Designing a minibinder against a polymer-forming cytoskeletal protein

A cysteine, set between two leucines on one face of a strand, marked the binding site on this target, a polymer-forming cytoskeletal protein from Alphaproteobacteria. Every structure and outcome here was computed, and none was measured.

Target sequence: MLAFTNAKEKQSPTIIGAGCKLTGDIKTDHVVQIHGHVVGNVTAGTVVIGRGGRVVGRVVAETLFLHGTLDGPATVDTANMFSAAQMTGVLSYRTLNITGNTGLECKLAKRKDKEK

Starting binder, 82 residues: NFHMTDENMSFLNRFMQAARKGKKAAKRMAKKAKSPVMRKILLAAVEEAEEEEGGEEYDVNTKKLNSPSKLKKFATFLIKNA

The binder paired a short strand with target residues L104, C106 and L108, while its first helix and the preceding loop lay along target residues L96 to N101. Each design was made from, and compared with, the best so far, called the incumbent. All changed positions belong to the binder.

1. D to T at position 6, with V to K at position 60, gave a large loss in predicted affinity. Binder D6 had hydrogen-bonded to the backbone of target N101, and V60 had paired its backbone with target C106 while resting against C106 and L108. The variant could not be placed reliably on the target. A charged lysine would suit that nonpolar patch poorly, but the two changes were not separated.

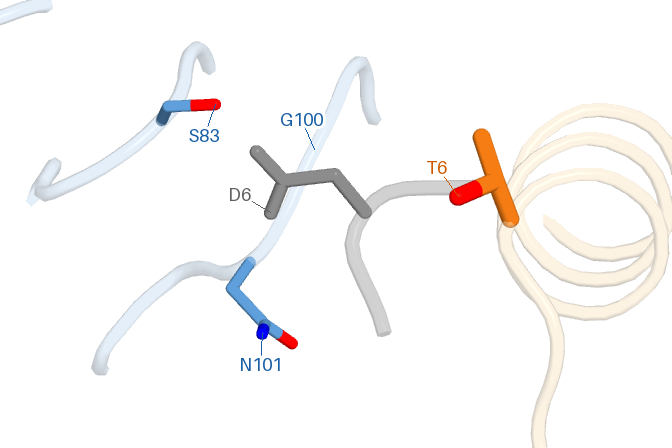
D to T at position 6, laid onto the earlier design's pose, with the old side chain gray, the new one orange, and target S83, G100 and N101 blue. Only one of the repeated predictions is pictured each time, with dashes for its possible hydrogen bonds; the text counts only contacts that most of the models share.

2. Under E to D at position 57, the modelled interface became neither stronger nor weaker. The shorter side chain still touched target K107 and A109 but gave up the salt bridge to K107. That bridge apparently contributed little, perhaps because binder D59 also paired with the same lysine.

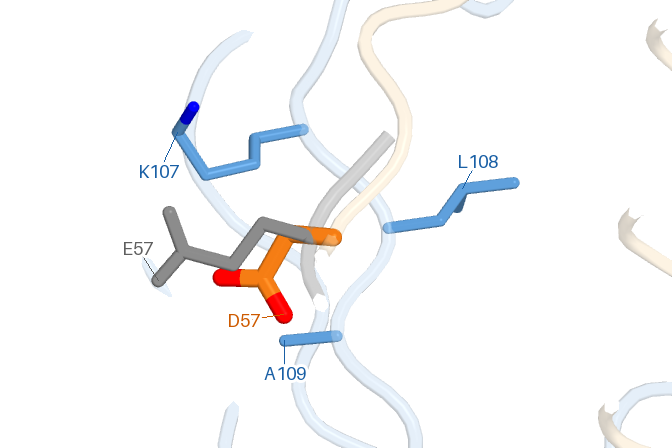
E to D at position 57, beside target K107, L108 and A109.

3. Y to Q at position 58 and V to Y at position 60 sent predicted binding far below the incumbent's. Binder Y58 had bonded backbone to backbone with target L108, and V60 with C106, but the variant had no dependable binding mode. Glutamine can make the same backbone bond, so suspicion fell more on the bulky tyrosine crowding the space beside C106 and L108, although neither change was tested alone.

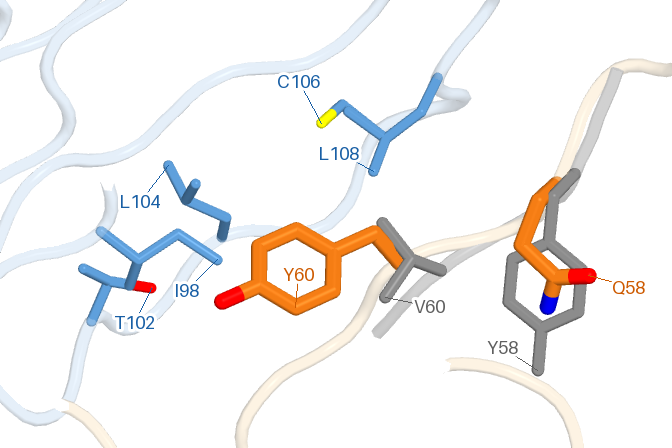
V to Y at position 60 and Y to Q at position 58, with target I98, T102, L104, C106 and L108.

4. M to E at position 16, with E to A at position 53, brought a large loss in predicted affinity. Binder M16 had leaned on target L96, whereas E53 sat in a loop without lasting target contact. No trustworthy complex emerged. Placing a carboxylate against leucine was the likelier cause, though the loop change may have contributed. The starting design remained the incumbent.

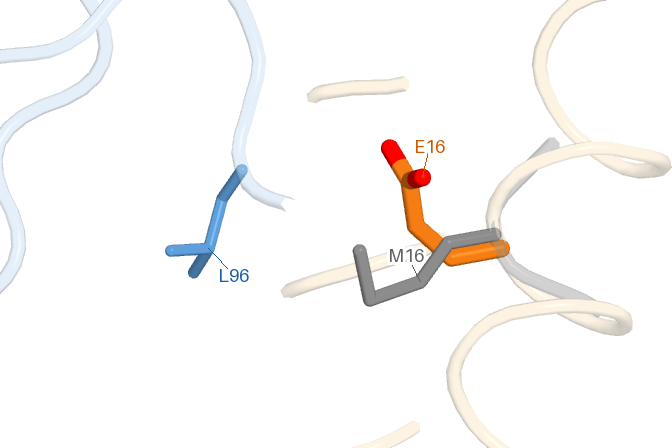
M to E at position 16, next to target L96.

5. Under K to E at position 70, the predicted interface became stronger. Neither side chain, in the binder's fourth helix, kept in contact with the target, so contacts did not explain the gain. A more negative binder might have suited a site carrying K107, K110 and K112. This design became the incumbent, and E70 was carried forward.

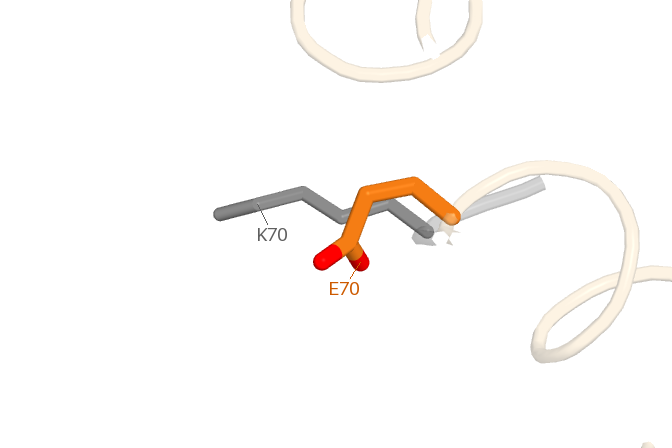
K to E at position 70, with no target residue near enough to draw.

6. D to Q at position 6 and R to A at position 20 put computed binding far down against the incumbent. Binder D6 had hydrogen-bonded to target N101, and R20 to the L96 backbone and to N97. Neither replacement held a contact. Elsewhere, binder Q17 gained a hydrogen bond to target N97 and K63 met G103, but binder M9, E56 and E57 lost contacts with target G100, K110 and A109, respectively. Removing polar anchors at both ends of the first helix probably loosened the fit, with each change's share unknown.

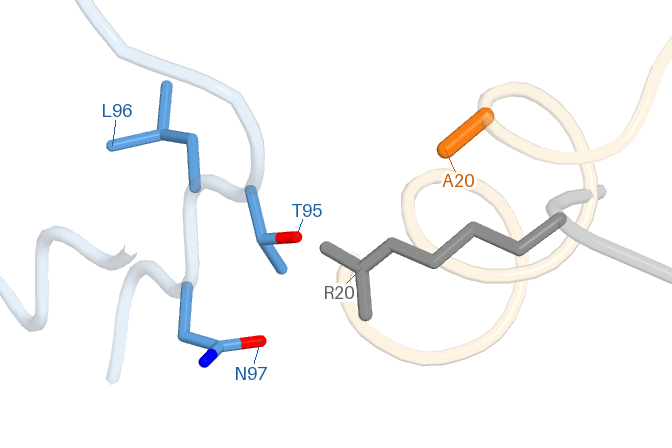
R to A at position 20, with target T95, L96 and N97.

7. H to K at position 3, with E to D at position 50, yielded a gain in predicted affinity. Position 3 lay in the opening loop and position 50 in the third helix, and neither engaged the target consistently before or after. The contacts offered no explanation, and neither change could be credited alone. Both joined E70 in the new incumbent.

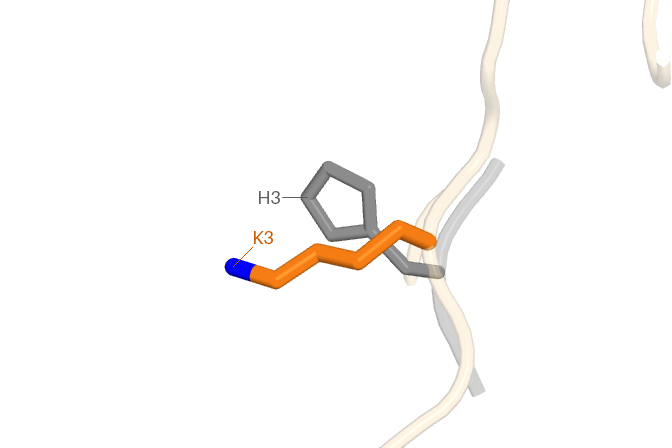
H to K at position 3, with no target residue close enough to show.

8. Under F to V at position 15, the modelled interface became much stronger. This first-helix position made no persistent target contact with either side chain. However, binder V60 now reached target L104, while binder F74 left target L108. The smaller residue may have let the binder repack and seat its strand better, an indirect effect that the contacts could only suggest. V15 was kept in the new incumbent.

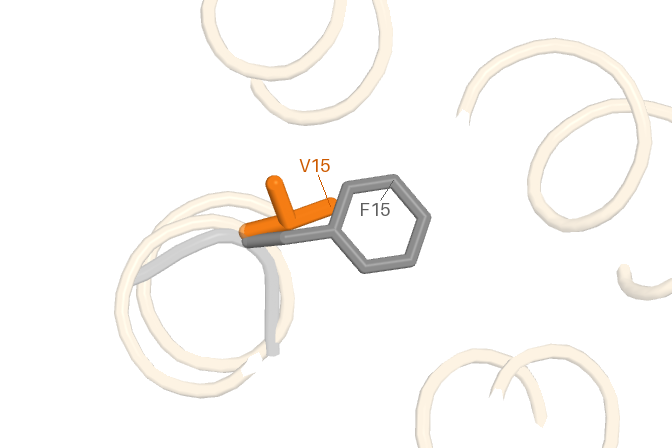
F to V at position 15, with no target residue within drawing range.

9. S to P at position 10 lowered predicted binding relative to the incumbent. The serine had only grazed target I98 and T99. Proline settled against T99 and G100, while binder D6 lost its contact with G100. Proline lacks a backbone amide hydrogen and may have distorted the first helix, costing more than its new contacts returned.

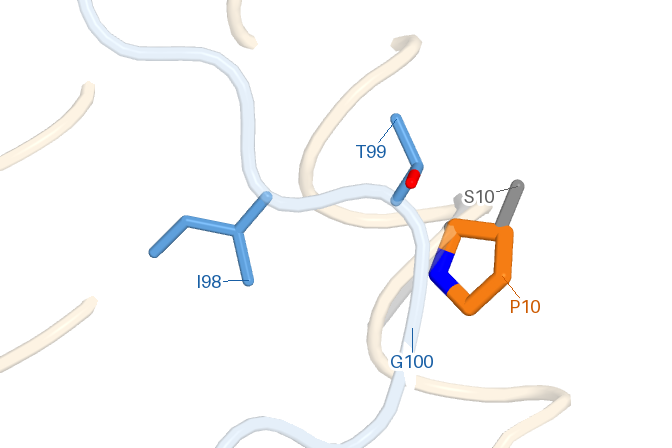
S to P at position 10, beside target I98, T99 and G100.

10. D to I at position 59 left predicted affinity at parity. On the binder's strand, a salt bridge to target K107 gave way to packing against the same lysine. Isoleucine favors strands and can lie along lysine's hydrocarbon stem, which plausibly offset the lost charge pair. The change was not kept.

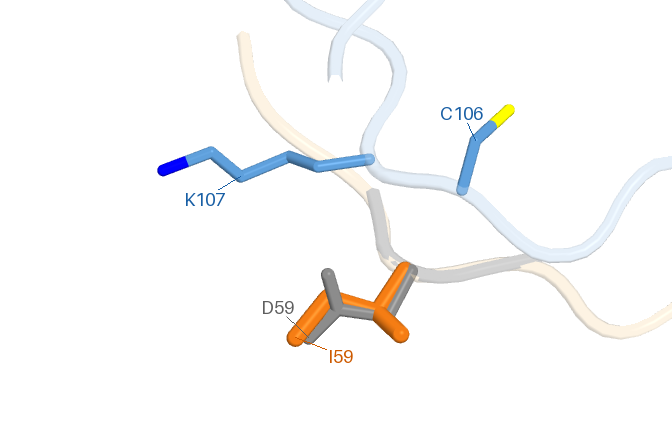
D to I at position 59, with target C106 and K107.

11. Under M to K at position 4 and D to L at position 6, the computed interface became weaker. The backbone of binder M4 had hydrogen-bonded to target N101, and D6 had bonded to target S83 and the N101 backbone while touching G100. Lysine held no contact, and leucine merely brushed those three residues. Loss of this small polar network was a likely cause, though the changes acted together.

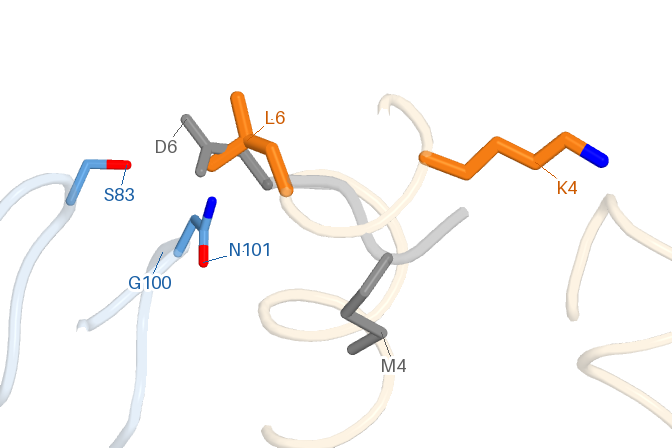
D to L at position 6 and M to K at position 4, near target S83, G100 and N101.

12. D to Y at position 6 took predicted binding below the incumbent's. Tyrosine lay against target S83 and G100 but made neither of aspartate's hydrogen bonds. Binder M4 also lost its bond to target N101, although binder S10 gained one to the G100 backbone. This single change suggested that the target loop was better served by a compact hydrogen-bond acceptor than by a large ring.

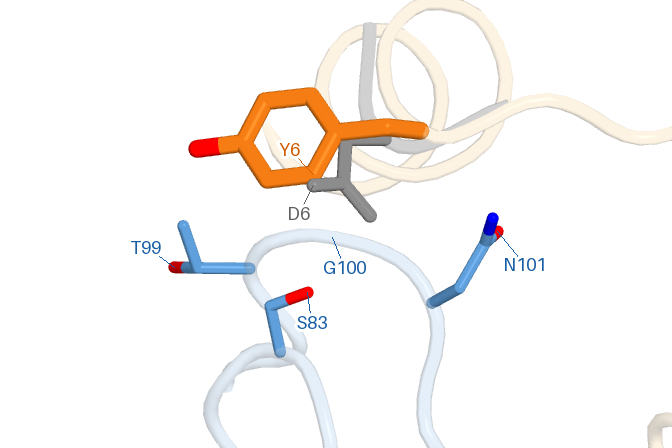
D to Y at position 6, with target S83, T99, G100 and N101.

13. V to E at position 60 caused a large loss in predicted affinity. Valine had nestled among target L104, C106 and L108, and with glutamate no credible bound arrangement was found. Burying a charge there would strip away its water without supplying a partner. Together with the lysine and tyrosine designs, this isolated change pointed to a need for a small, nonpolar side chain.

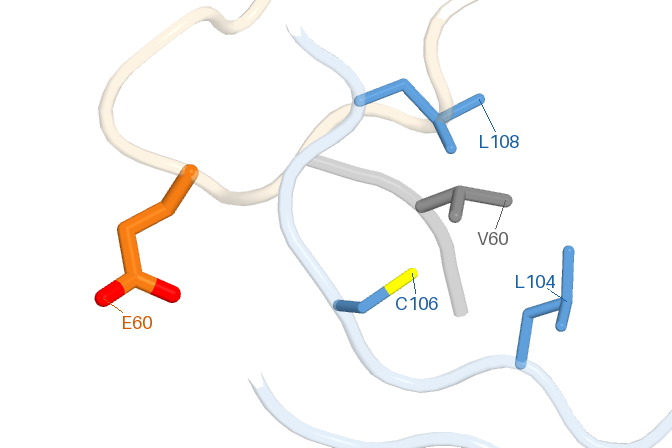
V to E at position 60, laid onto the earlier design's pose, with target L104, C106 and L108.

14. Under T to A at position 62, the predicted strength of the interface stayed about the same. Threonine's side-chain hydrogen bonds to the backbone of target T102 and L104 disappeared. Alanine preserved the backbone pairing with L104 and touched both G103 and L104. The main chain thus seemed to matter more than the hydroxyl at this loop position. The incumbent retained T62.

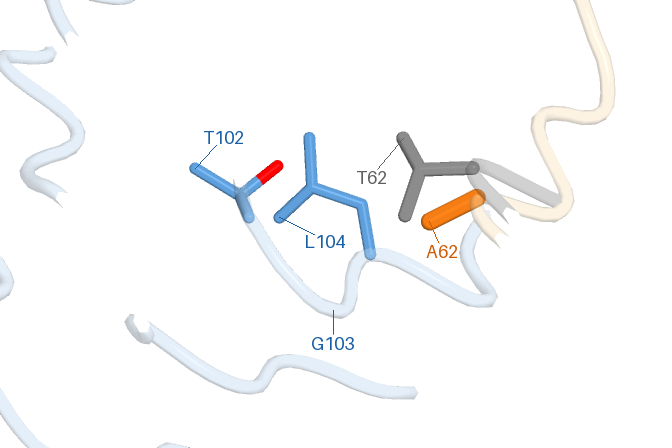
T to A at position 62, beside target T102, G103 and L104.

15. N to T at position 13 moved modelled binding down against the incumbent. Threonine still touched target I98 and hydrogen-bonded to its backbone, but lost asparagine's contact with N97. Binder Q17 picked up a hydrogen bond to N97, apparently without compensating. The lost packing, or the awkward fit of a beta-branched residue in a helix, may have been responsible.

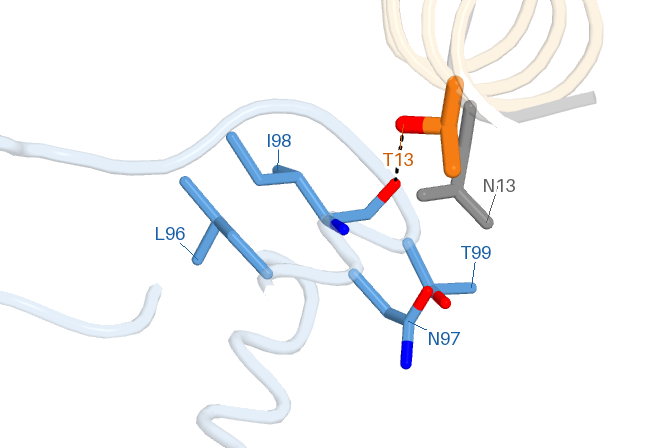
N to T at position 13, with target L96, N97, I98 and T99.

16. D to Y at position 59 gave roughly equal predicted affinity. Tyrosine exchanged the salt bridge with target K107 for packing across E105, C106 and K107. Binder M9 gained contact with target N101, while D6 stopped packing against target G100 and V60 against C106. As with isoleucine, gains and losses seemed to cancel, and the incumbent stood.

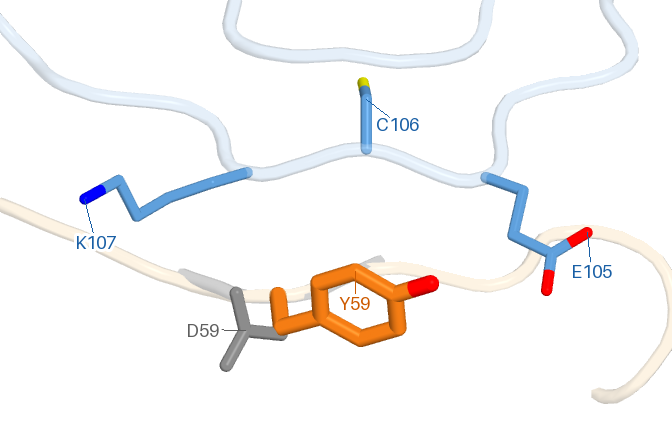
D to Y at position 59, over target E105, C106 and K107.

The best overall was design 8, predicted to bind far better than the start, with a confidently modelled interface. It carried H to K at position 3, F to V at position 15, E to D at position 50 and K to E at position 70.

Final binder sequence: NFKMTDENMSFLNRVMQAARKGKKAAKRMAKKAKSPVMRKILLAAVEEADEEEGGEEYDVNTKKLNSPSELKKFATFLIKNA

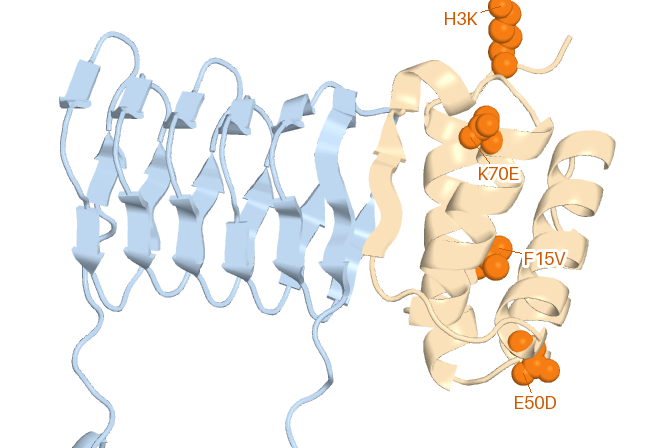
The whole final complex, with the target pale blue, the binder pale orange, and side chains that differ from the start as orange spheres.

For this target, the predictions favored a binder that paired backbone with backbone, joining binder positions 56, 58, 60 and 62 to target K110, L108, C106 and L104. Position 60 called for a compact hydrophobic side chain such as valine, and every design with a charge or a large ring there fared far worse. Nearby positions were more forgiving: 57 accepted a shorter acid, 59 accepted isoleucine or tyrosine, and 62 accepted alanine.

Along the first helix, the predictions favored polar side chains that reached the target's backbone, namely aspartate at 6, asparagine at 13 and, on the evidence of a paired change only, arginine at 20. They argued against proline at 10 and, less certainly, an acid at 16. All the predicted gains came from positions without steady target contact, the largest from a smaller hydrophobic residue at 15. The favored course was therefore to preserve the paired strand, its valine and the helix's polar anchors, and to adjust the scaffold behind them.